# Nanobody variants against a bacterial HIT domain-containing protein

Target, a bacterial HIT domain-containing protein: MTERREWMPRAEWDALVRGEGCPLCVEVAALESVNTYGHTIADLRLSRLRLASNQSVRGYCVLICSKHVREPYELSGKDRRAFFEEMMQAGQALESVFQSIKMNFEILGNAVPHLHCHIIPRYYGDRAPGLPIHPDEEVVHLTVEEYEQQVASIRSTL

Starting nanobody, numbered sequentially along the chain: QVQLVESGGGLVQAGGSLRLSCAVSGRISSNNFGGWFRQAPGKEREFVATIDSDGTSALYADSVKGRFTISRDTAKNMVFLQMNSLKIEDTALYYCAVLDLPGGNLYGRGPLKLYWGQGTQVTVSS

Predicted complex (target, then binder):
């Protein structure tokens, strides 16, 4: 991408930081397990684990904190430990199911300031040796049956 | 180029109902969140409700929960707010908002764009 991106106006950013209109708050409150963005694998104590709809990186998931906080250090010590343990549990399950050679955990939030972790399996020979991979640079969607199989496999290994 | 046009505002007695509509036109991705905000005179704009791109999941401000219902018609690019049991405190200019997430990047890895309508006035009388 060659064009410079701009931040949203500061007042709108600050509203999202307060949770006002936050789309990830909608995601963690959703009753439906499937939407345009992903498929719920599990609801854990402090997080919802989602299989991303875009599977250009096989096994790409997002772990969304159930509480609206901007940063992990805004959680109580107990909740912060639970969130990080759930992140490790998810990573181990993904490694077991997908046989990745490395796992990348990315806590960003530069567009939506609600704590979430991208969990990105890395495979030998993948497209970004020595670099982070950006799962959204390519788009790969699975069949309904393939999503269901991946969800079931990950869930059974958690 | 994206335009949001609200309609359905007006004067209503306390306890009454109104339905607001927001027509969304222009180039916007199918991956967007619809929303309603309001601003009473002398107050900051406050969140009212938001709804996901499929129209299946919604979040409400505590002050309107149980009285207001957000919905959408994705085929017609419309967002709605059904307001029941209206109170004098609901008097405000109501803005439609759309958060566009092209490329399906809800999780914060792609461009975001927030669009606003010009607002429709709701006045609740005793």
């Amino acid at each position: 991408m060659t064009e410079r991106r701009e931040w949203m106006p500061r007042a709108e950013w600050d509203a999202l930081v307060r949770g006002e209109g936050c789309p990830l708050c909608v995601e963690v409150a959703a009753l439906e397990s499937v939407n345009t963005y992903g498929h719920t694998i599990a609801d854990l104590r402090l997080s919802r684990l989602r299989l991303a709809s875009n599977q250009s990186v096989r096994g790409y998931c997002v772990l969304i904190c159930s509480k609206h906080v901007r940063e992990p250090y805004e959680l109580s010590g107990k909740d912060r430990r639970a969130f990080f343990e759930e992140m490790m549990q998810a990573g181990q399950a993904l490694e077991s199911v997908f046989q990745s050679i490395k796992m990348n955990f990315e806590i960003l939030g530069n567009a939506v300031p609600h704590l979430h972790c991208h969990i990105i399996p890395r495979y030998y020979g993948d497209r970004a040796p020595g670099l982070p991979i950006h799962p959204d640079e390519e788009v790969v969607h699975l069949t309904v049956e393939e999503y269901e199989q991946q969800v079931a496999s990950i869930r059974s290994t958690l | 180029q994206v335009q949001l046009v609200e309609s359905g505002g007006g004067l209503v007695q306390a306890g009454g109902s109104l339905r607001l509509s927001c027509a969304v036109s222009g180039r916007i991705s199918s991956n967007n969140f619809g929303g309603w905000f309001r601003q009473a005179p002398g107050k900051e704009r406050e969140f009212v409700a938001t709804i996901d791109s499929d129209g299946t999941s919604a979040l409400y401000a505590d002050s309107v929960k149980g009285r207001f219902t957000i919905s959408r018609d994705t085929a017609k690019n419309m967002v709605f707010l059904q307001m029941n049991s209206l109170k004098i405190e609901d008097t405000a200019l109501y803005y439609c908002a759309v958060l566009d997430l092209p490329g399906g990047n809800l999780y914060g890895r792609g461009p975001l764009k927030l669009y606003w309508g010009q607002g429709t006035q709701v006045t609740v009388s005793s």

All structures and binding outcomes here are computed predictions, not experimental measurements.

## CDR3 position 107

What does p.Tyr107Ile do to the starting nanobody?

Result: The modelled interface deteriorates. Tyrosine lies against target Leu24, Tyr37, Val62 and Ile64 and hydrogen-bonds to Glu27, while its backbone bonds to His116 and His118. Isoleucine touches Leu24, Val62 and both histidines but loses these bonds, suggesting that hydrophobicity alone is insufficient.

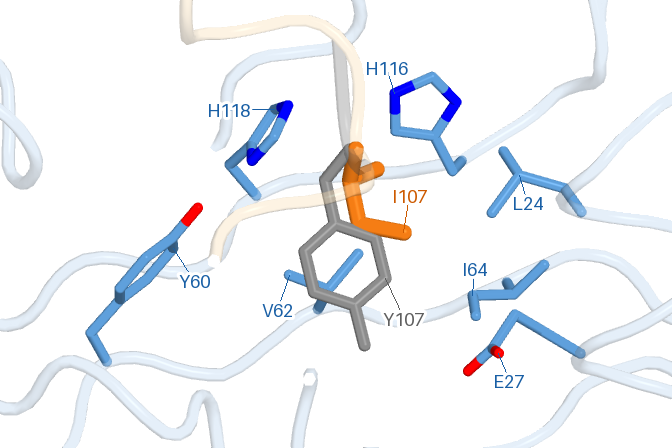
The p.Tyr107Ile change (old side chain gray, new orange) among target Leu24, Glu27, Val62 and His118 (blue). These views use one predicted model apiece and draw its polar contacts as dashes; the discussion ignores those that don't recur across predictions.

And p.Tyr107Gly?

Result: This variant is a poorer predicted binder than the start. Glycine holds no lasting target contact, and neighbouring binder Leu106 leaves target Pro23. Removing the ring probably both empties the site and loosens the loop.

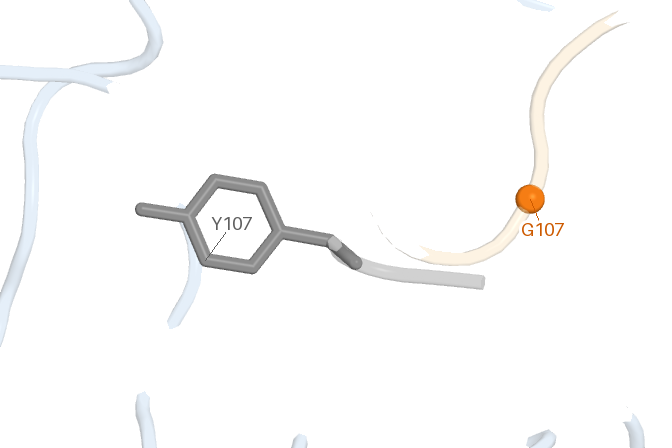
The p.Tyr107Gly change, with the old binder overlaid on the new pose and no target residue close enough to draw.

## CDR2 and the rest of CDR3

How does p.Asp52Asn in CDR2 fare?

Result: The modelled interface improves, and this variant becomes the baseline. Aspartate only grazes target Val26; asparagine rests against it and hydrogen-bonds to Glu27. Removing a negative charge near that glutamate plausibly helps, even though binder Leu106 loses contacts.

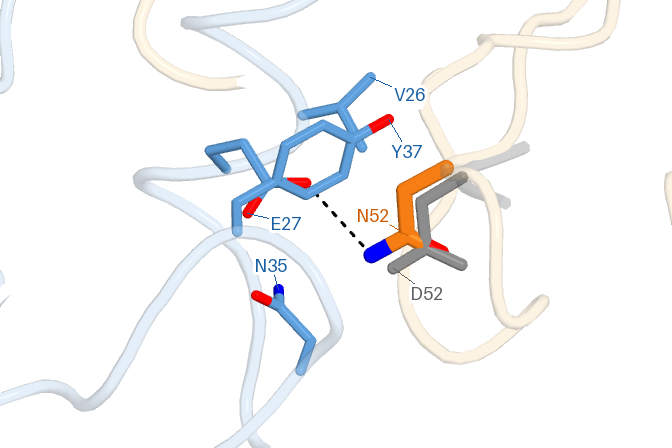
The p.Asp52Asn change beside target Val26 and Glu27.

What follows from combining p.Pro102Leu, p.Arg109Gly and p.Leu114Trp in CDR3?

Result: The combination is predicted to be advantageous and is carried forward. Tryptophan keeps leucine's contact with target Glu12 and extends to Leu16, a hydrophobic partner suited to its broad ring. Gly109 gives up arginine's contacts with target Arg5 and His134, and position 102 has no stable contact before or after. The nanobody also repositions, losing the bond from its Asn52 to target Glu27, so no single change can take the credit.

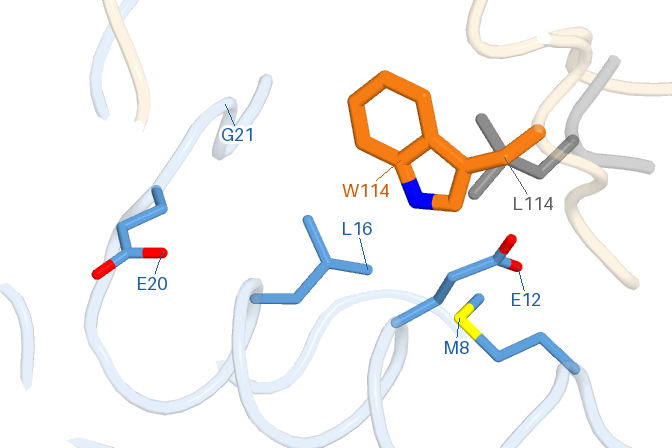
The p.Leu114Trp change near target Glu12 and Leu16.

What happens when p.Leu101Phe and p.Asn105Ser are added?

Result: A better predicted binder emerges and becomes the baseline. Position 101 trades target Tyr37 for Pro23, while the smaller Ser105 barely reaches target Asp136, which asparagine lay against. Aromatic rings pair well with proline, a possible explanation, but neither change is tested alone.

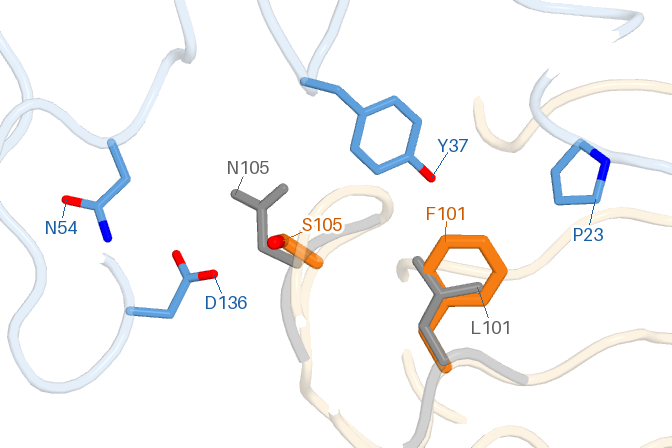
The p.Leu101Phe and p.Asn105Ser changes with target Pro23, Tyr37 and Asp136.

How does the loop respond to p.Ser105His, p.Leu106Phe and p.Tyr107Pro together?

Result: The trio is predicted to be tolerated, with no clear gain, so the baseline stays. His105 meets target Asn54 and Asp136, and Phe106 retains leucine's partners, target Pro23, Leu24, Glu27 and Tyr37. Tyr107 in this baseline touches target Tyr37, Ala52, Val62 and Ile64 and hydrogen-bonds to Arg50; proline keeps only Val62. The contacts do not explain why this costs so little, though proline's rigidity or the accompanying changes may compensate.

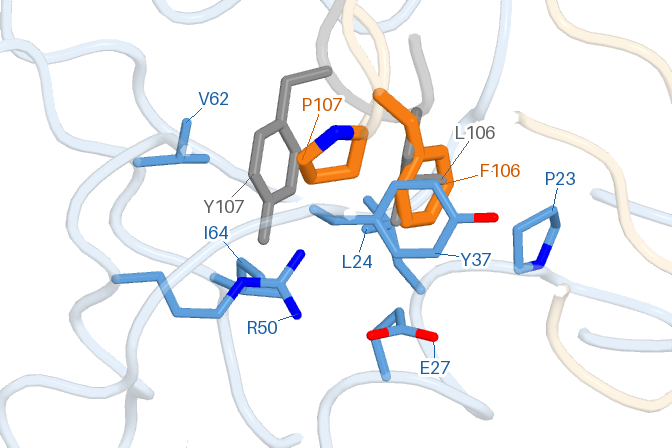
The p.Leu106Phe and p.Tyr107Pro changes near target Pro23, Leu24, Tyr37 and Val62.

## Around target Tyr37

What is the effect of p.Asn31Asp in CDR1 with p.Phe101Leu and p.Ser105Asp?

Result: Predicted binding is about level with the baseline, which is retained. Asp31 adds a hydrogen bond to target Tyr37, while binder Ser53 loses its own. Leu101 returns from target Pro23 to Tyr37, and Asp105 only skims Tyr37 and Asn54. Gains and losses may cancel.

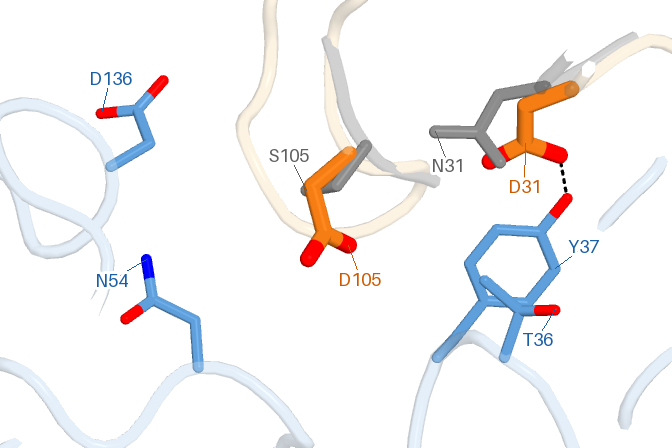
The p.Asn31Asp and p.Ser105Asp changes with target Tyr37, Asn54 and Asp136.

What about p.Tyr107Asp?

Result: The change is predicted to be damaging. Aspartate forms a salt bridge with target Arg50, keeps Val62 and bonds to His118 through its backbone, but loses Tyr37, Ala52 and Ile64. A charge pair apparently cannot repay the lost ring in these largely hydrophobic surroundings.

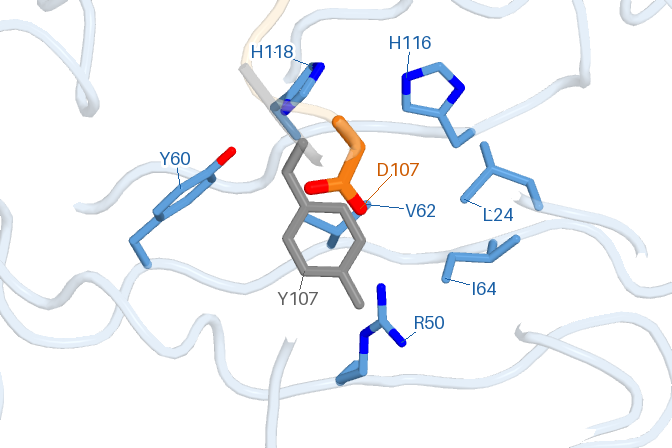
The p.Tyr107Asp change among target Arg50, Val62, Ile64 and His118.

How do p.Phe33Ile in CDR1 and p.Ser53Asn in CDR2 fare together?

Result: The modelled interface deteriorates sharply. Phe33 spans target Pro23, Val26 and Tyr37, whereas the shorter, branched isoleucine reaches only Pro23. Asn53 still touches target Tyr37 but bonds to Thr36 instead. Lost aromatic coverage is a likely cause, although either change could contribute.

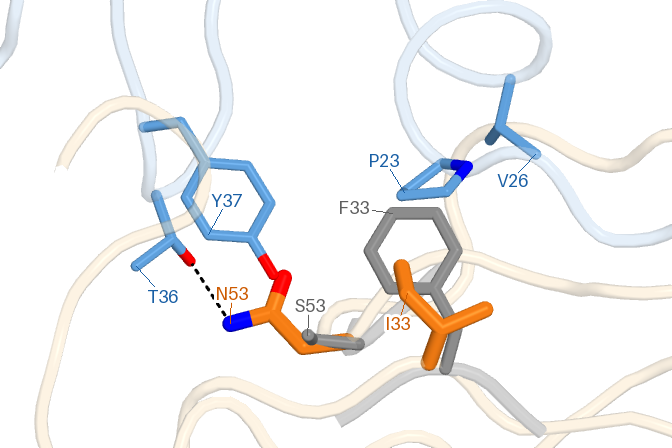
The p.Phe33Ile and p.Ser53Asn changes beside target Pro23, Val26, Thr36 and Tyr37.

What do p.Asp54Glu and p.Ala58Val in CDR2 do?

Result: The modelled interface is essentially unchanged, and neither is kept. Aspartate brushes target Asn35 and Thr36; the longer glutamate settles against both and hydrogen-bonds to Thr36. Position 58 stays marginal to target Val26. The new bonds may merely replace bonds to water.

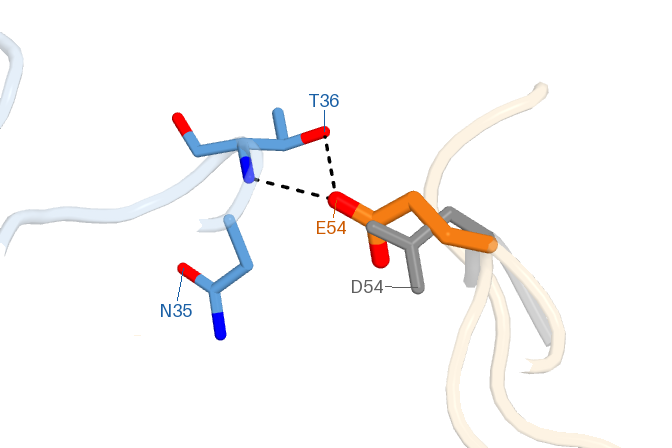
The p.Asp54Glu change next to target Asn35 and Thr36.

What comes of pairing p.Phe33Met with p.Ser105Arg?

Result: This is a far poorer predicted binder, although Arg105 gains a salt bridge with target Asp136. Methionine keeps target Pro23 and Val26 but misses Tyr37. Both variants that remove Phe33 lose this contact and fall steeply, which implicates the ring without isolating it.

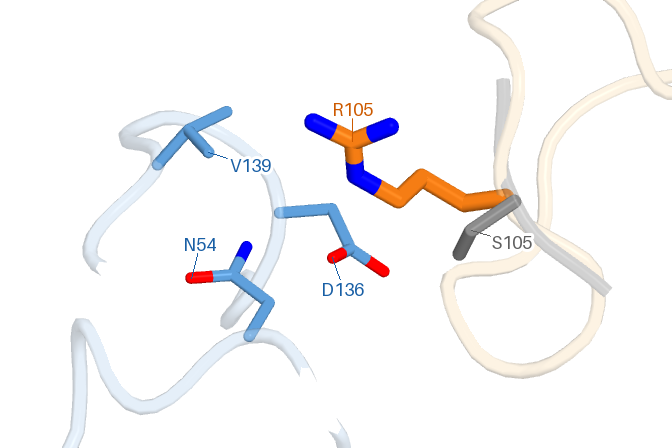
The p.Ser105Arg change near target Asn54 and Asp136.

## CDR3 positions 106 to 109 and the CDR2 edge

How does the nanobody respond to p.Asp54Ser with p.Leu106Val?

Result: The pair is predicted to be tolerated, without displacing the baseline. Ser54 exchanges faint contact with target Asn35 and Thr36 for faint contact with Glu32. The shorter Val106 keeps target Pro23, Leu24 and Tyr37 but drops Glu27. Binder Tyr107 loses its bond to target Arg50, suggesting that this bond is dispensable.

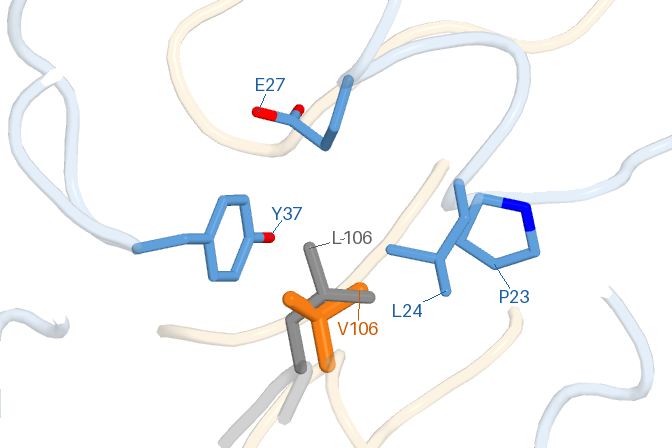
The p.Leu106Val change among target Pro23, Leu24, Glu27 and Tyr37.

What does p.Leu106Gln do alone?

Result: Predicted binding holds about steady, and the baseline stays. Glutamine keeps target Leu24, loses Pro23 and Tyr37, and hydrogen-bonds to Glu27. With both nonpolar and acidic neighbours, this position seems to accept either chemistry. Binder Phe33 also loses target Tyr37 here, so that contact alone cannot explain the steep falls when Phe33 is replaced.

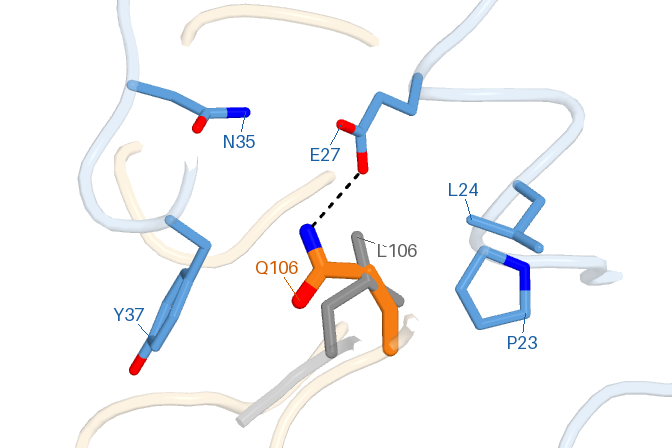
The p.Leu106Gln change beside target Leu24 and Glu27.

How does p.Tyr107Thr compare with the baseline?

Result: The modelled interface deteriorates. Threonine touches target Leu24 and His116, with a backbone bond to His118, but abandons all of tyrosine's partners. Its hydroxyl sits on a side chain probably too short to span the site.

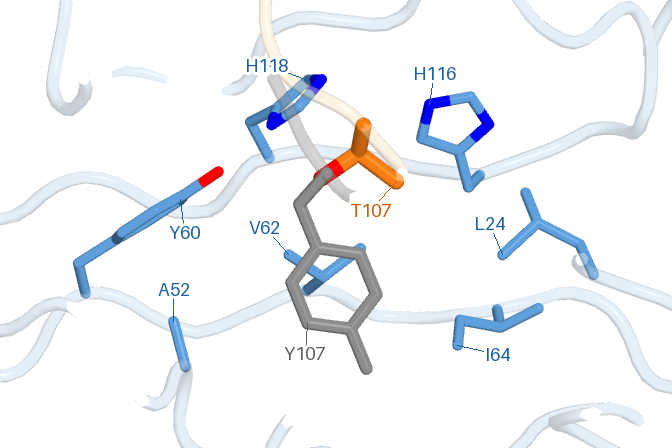
The p.Tyr107Thr change among target Leu24, Val62, His116 and His118.

What happens with p.Gly108His and p.Gly109Leu?

Result: Together they are predicted to be damaging. The glycines make little target contact; His108 now lies against target Pro135 and Asp136, and Leu109 grazes Arg5 and His134. Binder Tyr107 loses target Ala52. The added contacts do not explain the decline, but the loop may need backbone angles that glycine adopts most easily.

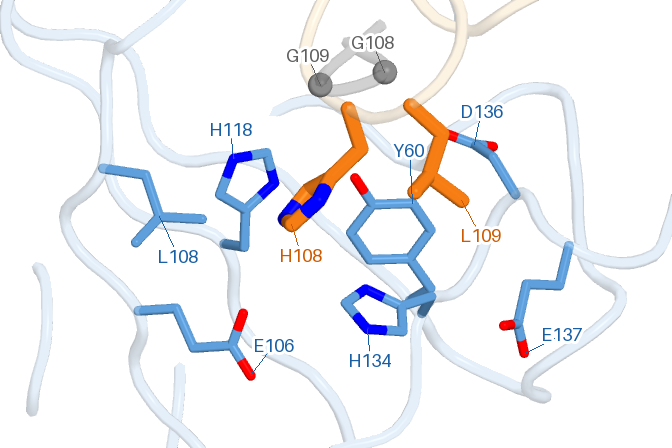
The p.Gly108His and p.Gly109Leu changes near target His134 and Asp136.

## Beside target Ala111 and Gly21

What is the effect of p.Leu112Pro in CDR3?

Result: The change is predicted to be tolerated but brings no clear advantage, and is not kept. Proline preserves leucine's contact with target Ala111 and adds Met8, both nonpolar partners. Binder Leu106 meanwhile loses target Pro23, Glu27 and Tyr37, perhaps offsetting the gain.

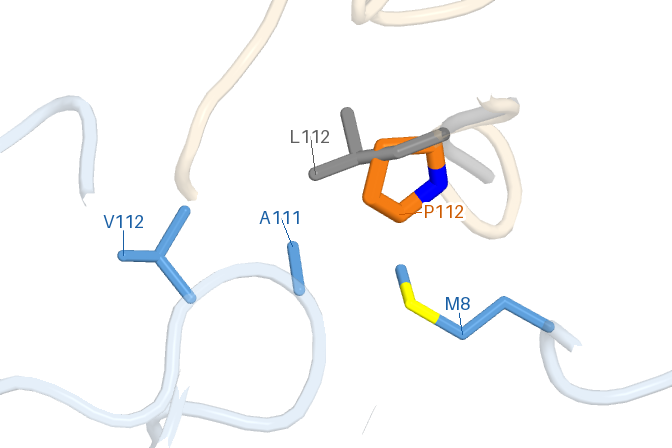
The p.Leu112Pro change beside target Met8 and Ala111.

And p.Thr50Ile in CDR2?

Result: The modelled interface neither improves nor deteriorates appreciably, so the baseline stands. Both side chains rest on target Gly21, suggesting that their shared branched shape matters more than threonine's hydroxyl.

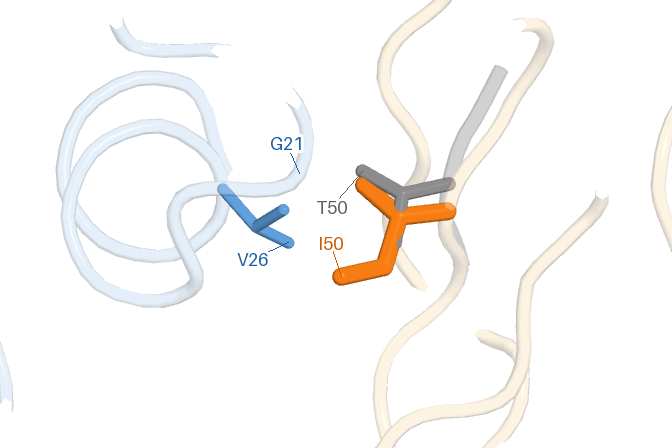
The p.Thr50Ile change near target Gly21 and Val26.

## The whole interface

The best design carries p.Asp52Asn, p.Leu101Phe, p.Pro102Leu, p.Asn105Ser, p.Arg109Gly and p.Leu114Trp. It is a far better predicted binder than the start, with a confidently modelled interface.

Its sequence: QVQLVESGGGLVQAGGSLRLSCAVSGRISSNNFGGWFRQAPGKEREFVATINSDGTSALYADSVKGRFTISRDTAKNMVFLQMNSLKIEDTALYYCAVLDFLGGSLYGGGPLKWYWGQGTQVTVSS

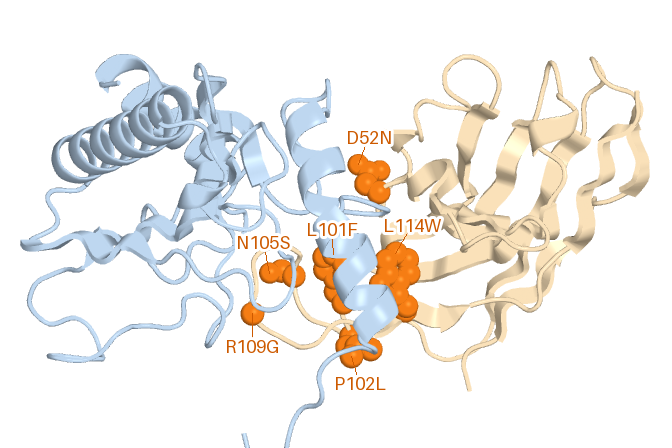
The final complex, with the target pale blue, the binder pale orange and side chains that differ from the start as orange spheres.

The predictions favor aromatic coverage of this target's nonpolar patches. Binder Phe33 covers target Pro23, Val26 and Tyr37, while binder Tyr107 fills the site at target Tyr37, Ala52, Val62 and Ile64. Binder Phe101 against target Pro23, and binder Trp114 against target Glu12 and Leu16, belong to favorable combinations, though their individual contributions are unresolved. Framework residues, never varied here, add support: Phe47 at target Glu20 and Gly21, and Trp116 at target Glu12.

Near target Glu27, the predictions favor neutral asparagine over aspartate at binder position 52. They also favor retaining the glycine pair at 108 and 109. Binder positions 50, 54, 106 and 112 accept the alternatives tried, some only tested in combination, without clear gain.

The main things to avoid are replacing Phe33 and shrinking Tyr107: every lone substitution at 107 is predicted to be damaging, and proline is tolerated there in a variant with two other changes. Salt bridges to target Arg50 or Asp136 do not rescue predicted binding in variants that give up one of these rings.